A tryptophan set in a helix is the landmark of this site, which it shares with a few phenylalanines and several loops rich in aspartate and glutamate. The target is a DUF3617 family protein from Paracoccaceae, possibly just one domain of it, and the binder is an antibody Fv. All structures and binding changes here are computed, with no measurement to confirm them.

Target: MKRYILATALLASPVFAEVPPWVGIWTADPDWCQYAELIGGHDPAPIRITQTEVSGLENNCSITGVRSNAQKQYWELTLSCSGEGEQYQDTALLMLDGDDTLWRWFGRGDPFKFIRCEG

Starting antibody: VH: QVQLKQSGPGLVQPSQSLSITCTVSGFSLSKFNVHWVRQSPGKGLEWLGVIYFNGETHYNTPFTSRLSINKDNSKSQVFFKMNSLQSNDTAIYYCARTRGQFASGIAYWGQGTLVTVSA VL: DILLTQSPVILSVSPGERVSFSCRASQSVSNYLHWYQQRTNGSPRLLIKYSFMLLDGIPSRFSGSGSGTDFTLSINSVESEDIADYYCQQRYSKLSTFGAGTKLELK

Predicted complex (target, then binder):
């Protein structure tokens, strides 16, 4: 009599010690925070950054890697993005200033300034 | 592919109304906003208003009393109506869609509808 | 309303010259300023989004810079196909506005 053991490869979700400080709803103008539930449709709207996704800047991106400096002041997010029928790789260079200001630099020009929306 | 096709041109008598139908394909009106822009020899490009994915509208201040934008998501149609036309309303009228969210640029334009208001 | 002032009204240049287009906003629009090209008898064409980001398919001779109130579009070596009107647009406000445009012509 053969017993088949189904090895369920259910990986437990990674347990993070703490939520990264760059996670949140971020906006160029505080008046856009009212549209946080409408990210994906409304224009204007804030952007959303979760532990696994960046969305709202004309695309949706999965976060495939995170690097930071030792002092946890800036981060490099490796992104796999889709938008307007294209798939591509990208990088988000993030810097926090206090609890409520996020800067994102796109490798040239002035960085984008974001303000945290209150939940 | 994203397309916006506008109903044909018109000669309009002073004080009469203008109606333009914009039929869209390649995207859902329940997910994207549609803007209206006109262009005249004296004023260049002039933003007229927007209908949001959720049906809310916002009109440029000079047009709030005489402009109405509606849509039918199931028919993929946006309806532009402007009342009380005068000779300075002679222009090419465009319906257009942004690339995405977060105050994005307008990447997709209809072919334009030439409207001539006789003197 | 946020007023966008484009200058000059007309640029007359020879092929191969560098040109710059100015757009000034009456108040800060952060990075939410877009540039359009319009050739004779054409619909507007989005060239540059968010002040400095070139759209795919736009020649690398085009560039944009600025944030806040002062913005510049540049062509580092004008070609005859660049003859067009150029417009800036802000989308920071719900009441979007365009500049009056700058005409680029050959001379």
């Amino acid at each position: 009599m053969k017993r088949y053991i189904l090895a369920t490869a259910l990986l437990a979700s990674p347990v993070f010690a703490e939520v990264p400080p760059w996670v949140g709803i971020w906006t160029a103008d505080p008046d856009w925070c009212q549209y946080a539930e409408l990210i994906g449709g409304h224009d204007p709207a804030p952007i959303r950054i979760t532990q696994t996704e960046v969305s709202g800047l004309e695309n949706n991106c999965s976060i495939t890697g995170v690097r930071s400096n030792a002092q946890k002041q800036y981060w490099e997010l490796t992104l796999s993005c889709s938008g307007e029928g294209e798939q591509y790789q990208d990088t988000a260079l993030l810097m926090l200033d206090g609890d409520d200001t996020l800067w994102r630099w796109f490798g040239r020009g002035d960085p984008f300034k974001f303000i945290r929306c209150e939940g | 592919q994203v397309q916006l096709k506008q109903s044909g041109p018109g000669l309009v008598q002073p004080s009469q109304s203008l109606s333009i139908t914009c039929t869209v394909s390649g995207f859902s009106l329940s997910k994207f906003n549609v803007h209206w822009v006109r262009q005249s020899p004296g004023k260049g490009l002039e933003w007229l208003g927007v209908i949001y994915f959720n049906g809310e509208t916002h009109y440029n201040t000079p047009f709030t009393s005489r402009l109405s934008i509606n849509k039918d998501n199931s028919k993929s149609q946006v309806f532009f109506k402007m009342n009380s036309l005068q000779s300075n309303d002679t222009a090419i009228y465009y319906c257009a869609r942004t690339r995405g969210q977060f105050a994005s640029g307008i990447a997709y334009w209809g072919q334009g509808t030439l409207v001539t208001v006789s003197a | 309303d946020i007023l966008l002032t484009q200058s000059p009204v007309i640029l007359s240049v020879s092929p191969g010259e560098r040109v710059s287009f100015s757009c000034r906003a009456s108040q800060s629009v952060s990075n939410y300023l877009h540039w359009y090209q319009q050739r004779t008898n054409g619909s507007p064409r989005l060239l540059i989004k968010y002040s400095f980001m070139l759209l795919d398919g736009i020649p690398s001779r085009f560039s944009g810079s600025g944030s806040g109130t002062d913005f510049t579009l540049s062509i580092n070596s004008v070609e005859s196909e660049d003859i067009a009107d150029y417009y800036c647009q802000q989308r920071y406000s719900k009441l979007s506005t365009f500049g009056a445009g700058t005409k680029l012509e050959l001379k």

The prefixes H: and L: mark the antibody's heavy and light chains, each numbered sequentially. Residues without a prefix, such as W32 or H42, belong to the target. Each design is built on the running best and compared with it.

Q: Is predicted binding enhanced by H:F53Y with H:G100F?

A: No, it is diminished, and the starting antibody stays. In CDR-H2, H:F53 lies against L38, G41 and H42, while tyrosine keeps only G41. The new phenylalanine in CDR-H3 reaches E58, G83 and E84, but H:R99 loses its salt bridge to E58, and H:F102 leaves W32 and F114. The added bulk may displace the loop, though either substitution could be responsible.

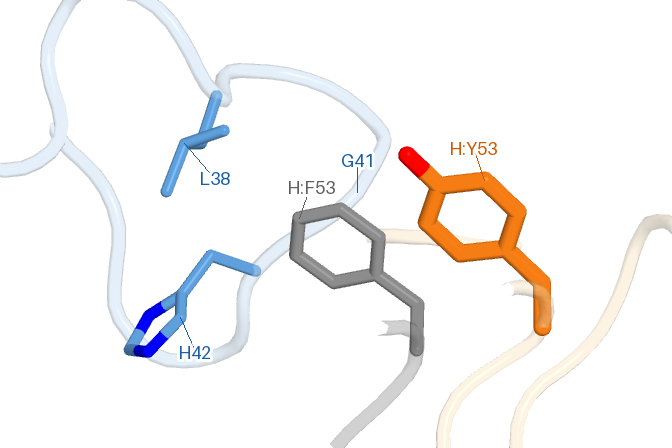
H:F53Y near L38, G41 and H42, with the old side chain gray, the new one orange and target residues blue. Each close-up shows one of several predicted models, with close polar atoms joined by dashes; a bond that most other predictions lack is treated as absent in the text.

Q: Does the H:F102Y variant lose affinity for the target?

A: No, predicted affinity is preserved, and the substitution is not adopted. This CDR-H3 ring nestles among W32, P46, I47, L57 and F114. Tyrosine keeps them all, adding A45 and a hydrogen bond to the A28 backbone. That bond may merely repay the cost of taking the hydroxyl out of water.

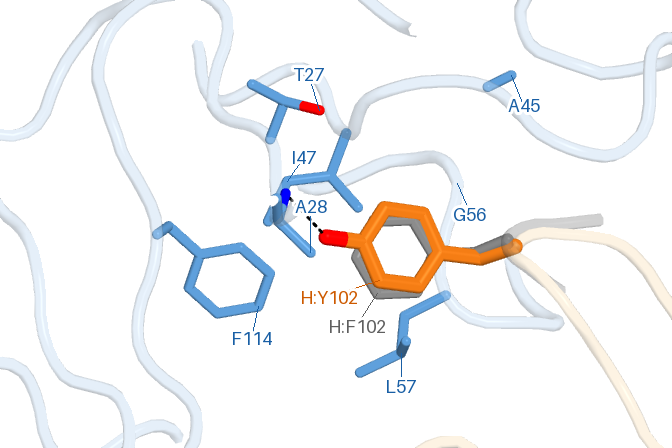
H:F102Y with T27, A28, A45, I47, G56, L57 and F114.

Q: Would H:N33S with L:F52R leave the antibody binding any differently from the running best?

A: Yes, it is predicted to bind more weakly, so both are dropped. Serine in CDR-H1 turns a glancing contact into a hydrogen bond with the G41 backbone. In CDR-L2, arginine forms a salt bridge with D110 but gives up the phenylalanine's packing on F106, R108 and F112. L:Y50 also lets go of E58. The new polar contacts apparently cannot cover these losses.

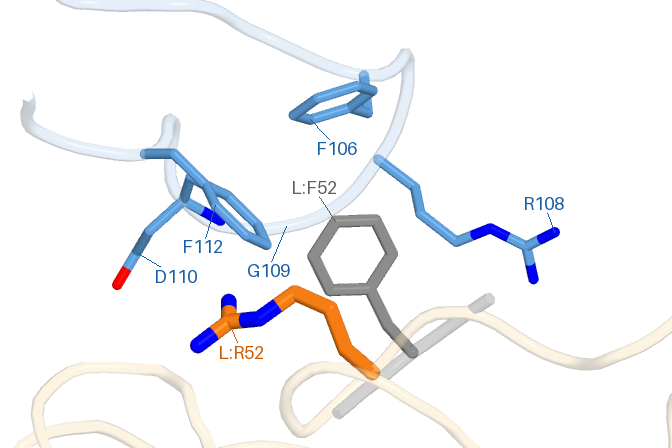
L:F52R with F106, R108, G109, D110 and F112.

Q: Where does L:N31Q with L:Y92F land relative to the running best?

A: Above it in the predictions, making this the new running best. In CDR-L1, glutamine keeps the asparagine's contact with F112, and its longer side chain hydrogen-bonds to the backbone of D110 and P111. Either ring at L:92 only brushes A28, D29 and W32. The added reach is the likelier explanation, but the substitutions are not tested separately.

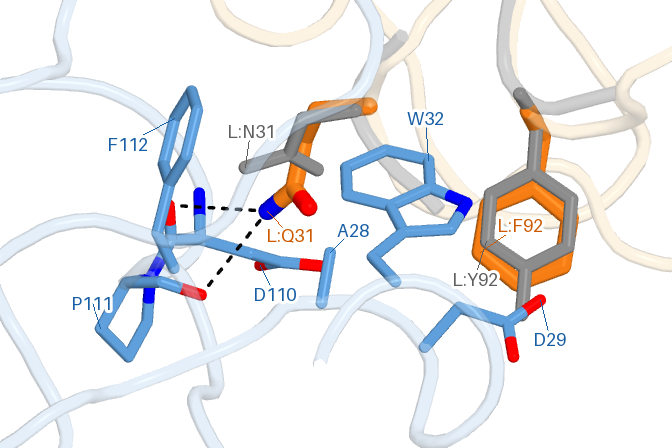
L:N31Q and L:Y92F with A28, D29, W32, D110, P111 and F112.

Q: Is L:Y50R affinity-enhancing, affinity-reducing or affinity-neutral?

A: It is predicted to be strongly affinity-reducing and is discarded. This CDR-L2 tyrosine hydrogen-bonds to E58 and rests against both E58 and F112. Arginine might seem a natural partner for glutamate, yet the variant yields no reliable bound structure. A ring that serves polar and aromatic neighbors together is probably hard to replace.

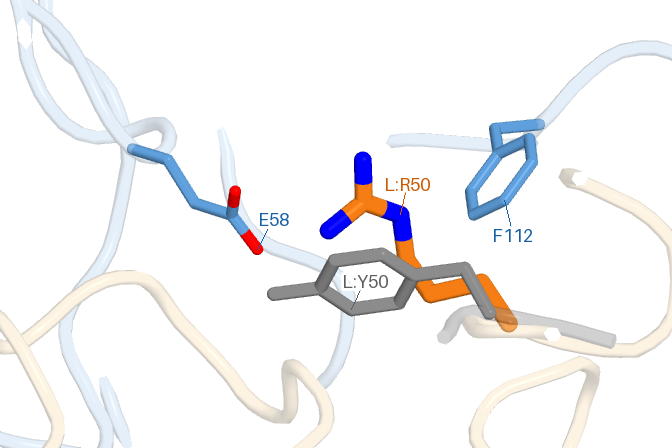
L:Y50R with E58 and F112.

Q: Would H:Q101M with L:Q31N make the binder better?

A: Probably not; it looks worse in the model, and both glutamines stay. Methionine in CDR-H3 touches G40 and G56, but its side chain cannot repeat the glutamine's hydrogen bond to the G40 backbone. Returning to asparagine at L:31 removes the bonds to D110 and P111. H:A103 gains a backbone bond to D43, apparently too little compensation.

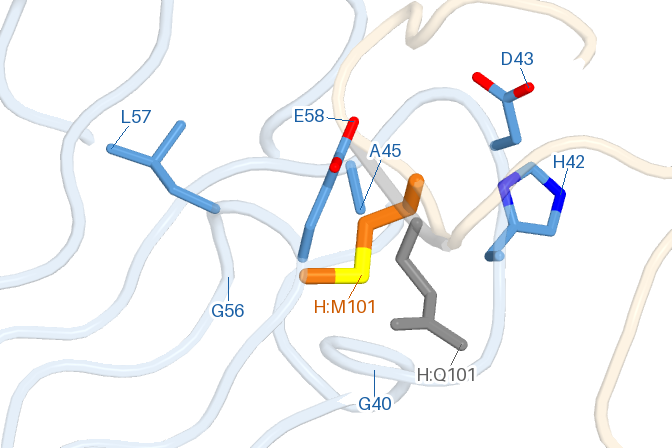
H:Q101M with G40, H42, D43, A45, G56, L57 and E58.

Q: Do H:Y52S and L:M53V together enhance predicted binding?

A: No, it is greatly diminished, and neither is kept. H:Y52 in CDR-H2 leans on H42, while L:M53 in CDR-L2 covers F106 and F112. Shortening both plausibly removes support at separate parts of the site, but there is no dependable pose to confirm this.

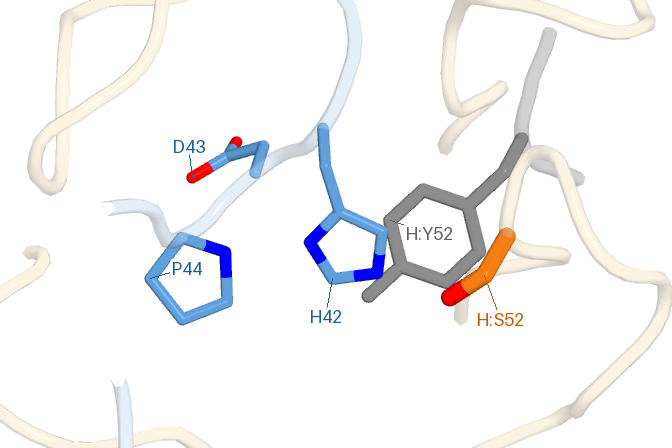
H:Y52S with H42, D43 and P44.

Q: Does the L:F52Y variant lose affinity?

A: Yes, predicted affinity is lost, so phenylalanine stays. Tyrosine keeps R108 and gains G109 and a hydrogen bond to the D110 backbone, but leaves F106 and F112. As with arginine earlier, a polar tip seems to draw the side chain off the aromatic patch, and here no second substitution clouds the result.

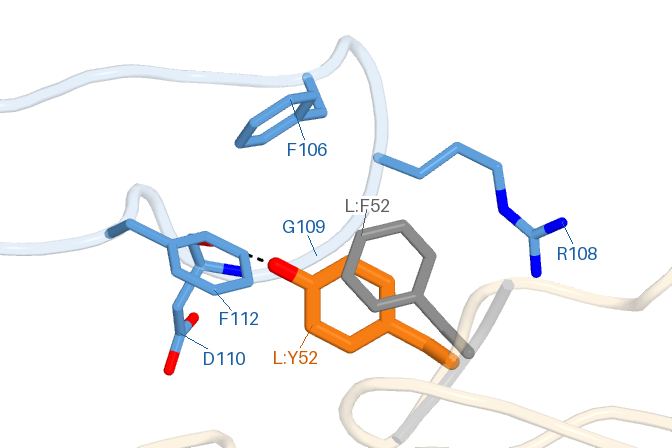
L:F52Y with F106, R108, G109, D110 and F112.

Q: Would H:F32L with L:M53I change how the antibody binds?

A: Yes, it is expected to bind much more weakly, and both are dropped. H:F32 in CDR-H1 only grazes E84, and leucine makes no lasting contact. Isoleucine at L:53 loses F112 and scarcely reaches F106. Like valine, it branches near the backbone and may lack methionine's flexible reach, although both come with a heavy-chain substitution that could share the blame.

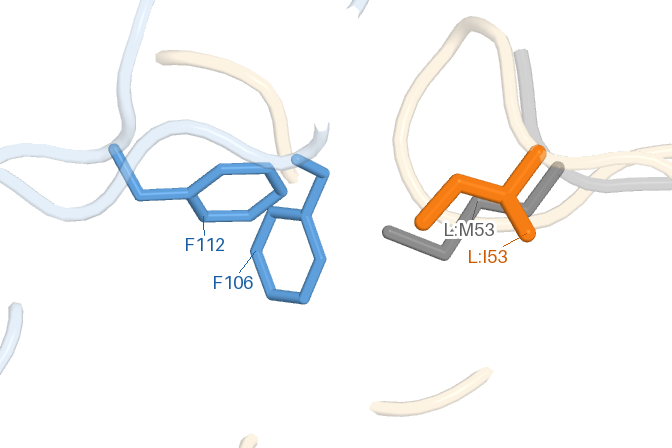
L:M53I with F106 and F112.

Q: Where does H:K31R with H:R97K land?

A: Far below the running best in the predictions, so it is set aside. Both substitutions conserve charge. H:31 in CDR-H1 trades a faint contact with G41 for one with G40, and lysine at H:97 in CDR-H3 retains the salt bridge to E84. L:Q31 loses its bond to P111, but the contacts do not explain so large a drop.

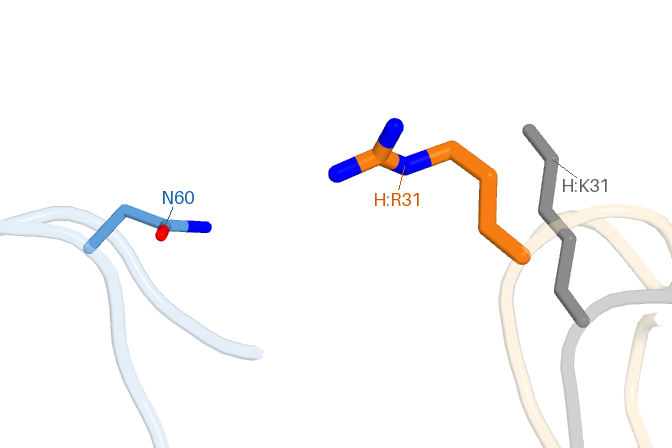
H:K31R with N60.

Q: How would you categorize the effect of H:F53M with L:F52D on affinity?

A: As sharply affinity-reducing in the model; neither is carried forward. The original rings contact G41 and H42 from the heavy chain, and F106, R108 and F112 from the light. No trustworthy pose emerges without them. Aspartate is probably a poor match for an aromatic patch near the acidic D110, though its effect is not isolated.

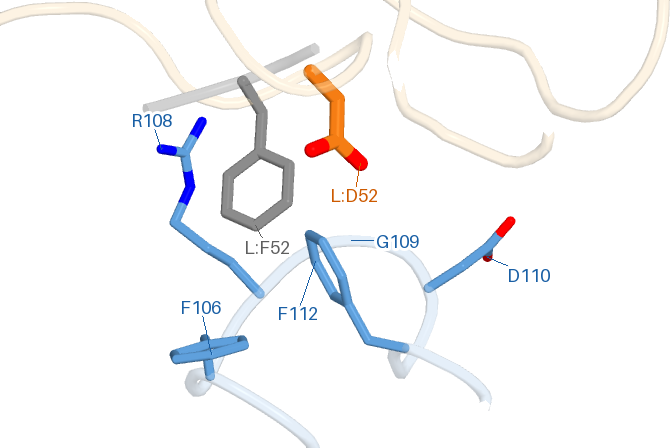
L:F52D with F106, R108, G109, D110 and F112.

Q: Would H:A103S make the binder better?

A: Probably, yes; predicted binding improves, and this becomes the running best. Alanine in CDR-H3 sits against W32, whereas serine hydrogen-bonds to E58 and E84. A small hydroxyl suits those carboxylates, but the loop also rearranges: H:F102 leaves W32 and I47 for I39, G40 and S55. The gain may reflect this whole shift.

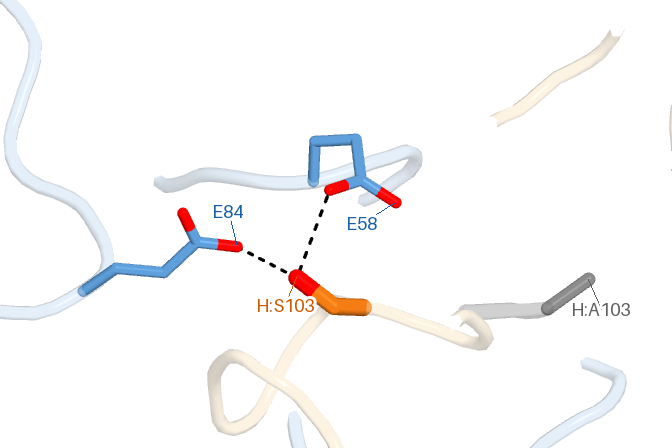
H:A103S with E58 and E84, the old binder laid onto the new pose.

Q: Is predicted binding enhanced by H:F53V with H:F102G?

A: Yes, enhanced, giving a new running best. Valine keeps the G41 contact. Glycine surrenders the ring's broad packing, from I39 and G40 to N59 and N60, and H:S103 loses its bonds to E58 and E84. In exchange, H:N33 hydrogen-bonds to D43, H:R97 forms a salt bridge with E84, and the H:G100 backbone bonds to E84 too. A more flexible CDR-H3 may settle better, though valine could also contribute.

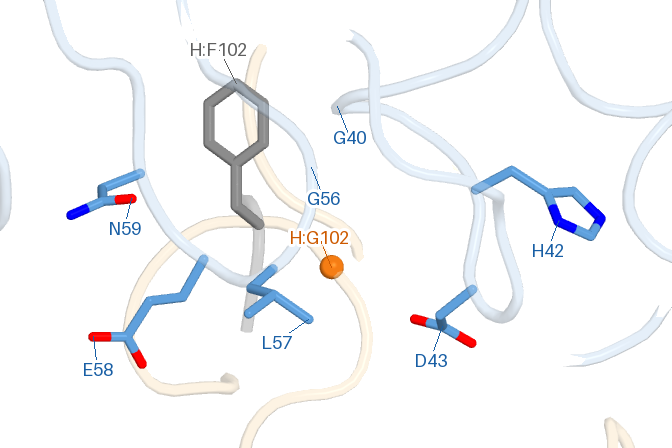
H:F102G with G40, H42, D43, G56, L57, E58 and N59.

Q: Does H:H35R with H:R99T lose affinity?

A: Yes, the predicted loss is large, and both are discarded. H:H35 in CDR-H1 hydrogen-bonds to D43, and H:R99 in CDR-H3 lies against E84. Arginine may be too long for the histidine's place, or threonine too short to reach E84; with no credible pose, both remain guesses.

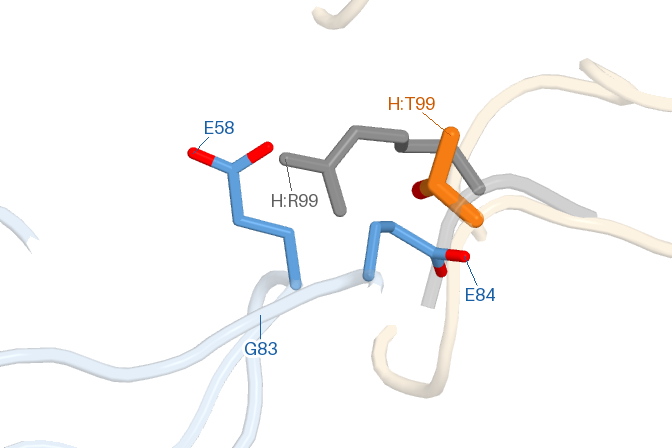
H:R99T with E58, G83 and E84.

Q: Would L:Y32Q bind any differently from the running best?

A: Yes, far more weakly by prediction, so tyrosine stays. This CDR-L1 ring packs against A28 and W32, while glutamine retains only W32. Elsewhere, L:G64 loses its bond to R108, L:S67 its packing on D110 and H:Y108 its packing on E84. The ring may help seat the whole antibody.

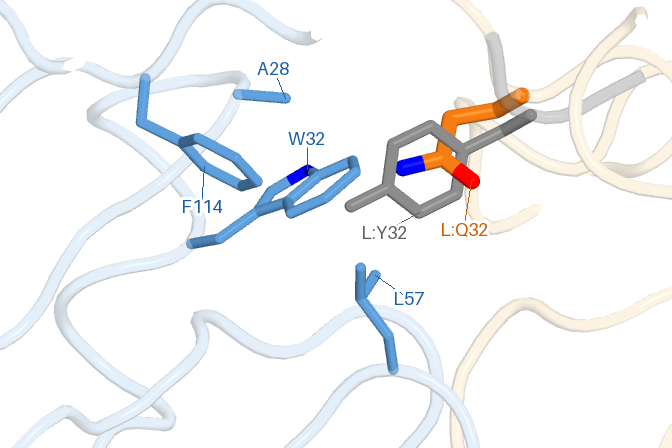
L:Y32Q with A28, W32, L57 and F114.

The best design overall carries H:F53V, H:F102G, H:A103S, L:N31Q and L:Y92F. It is predicted to bind far better than the starting antibody, with a confidently modelled interface.

Final antibody: VH: QVQLKQSGPGLVQPSQSLSITCTVSGFSLSKFNVHWVRQSPGKGLEWLGVIYVNGETHYNTPFTSRLSINKDNSKSQVFFKMNSLQSNDTAIYYCARTRGQGSSGIAYWGQGTLVTVSA VL: DILLTQSPVILSVSPGERVSFSCRASQSVSQYLHWYQQRTNGSPRLLIKYSFMLLDGIPSRFSGSGSGTDFTLSINSVESEDIADYYCQQRFSKLSTFGAGTKLELK

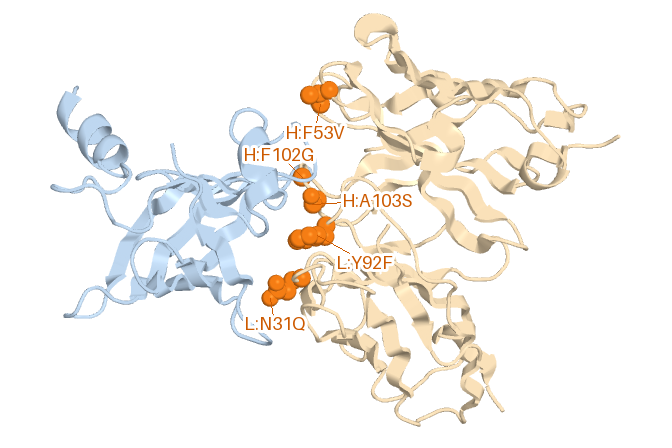
The final complex, with the target pale blue, the binder pale orange and side chains that differ from the start as orange spheres.

So what does this target want? On the light chain, the predictions favor nonpolar cover for its aromatic residues: tyrosine at L:32 against W32, tyrosine at L:50 against L57 and F112, and phenylalanine at L:52 with methionine at L:53 over F106 and F112. Glutamine at L:31 reaches the neighboring backbone of D110 and P111.

For the acidic residues, they favor hydrogen-bond donors and well-placed positive charges. D43 meets H:N33, H:H35 and L:R91; E58 meets H:S104 and L:K49; and E84 meets H:R97, H:R99 and H:Y108. H:Y52 supplies a ring against H42, while CDR-H3 does best with glutamine at H:101 followed by the small residues glycine and serine.

The predictions argue against swapping the rings at L:32, L:50 and L:52 for more polar or charged side chains, even when a new hydrogen bond or salt bridge is on offer. More tentatively, since these substitutions come in pairs, they also disfavor branching at L:53, bulk at H:100 and shortening H:Y52 or H:R99.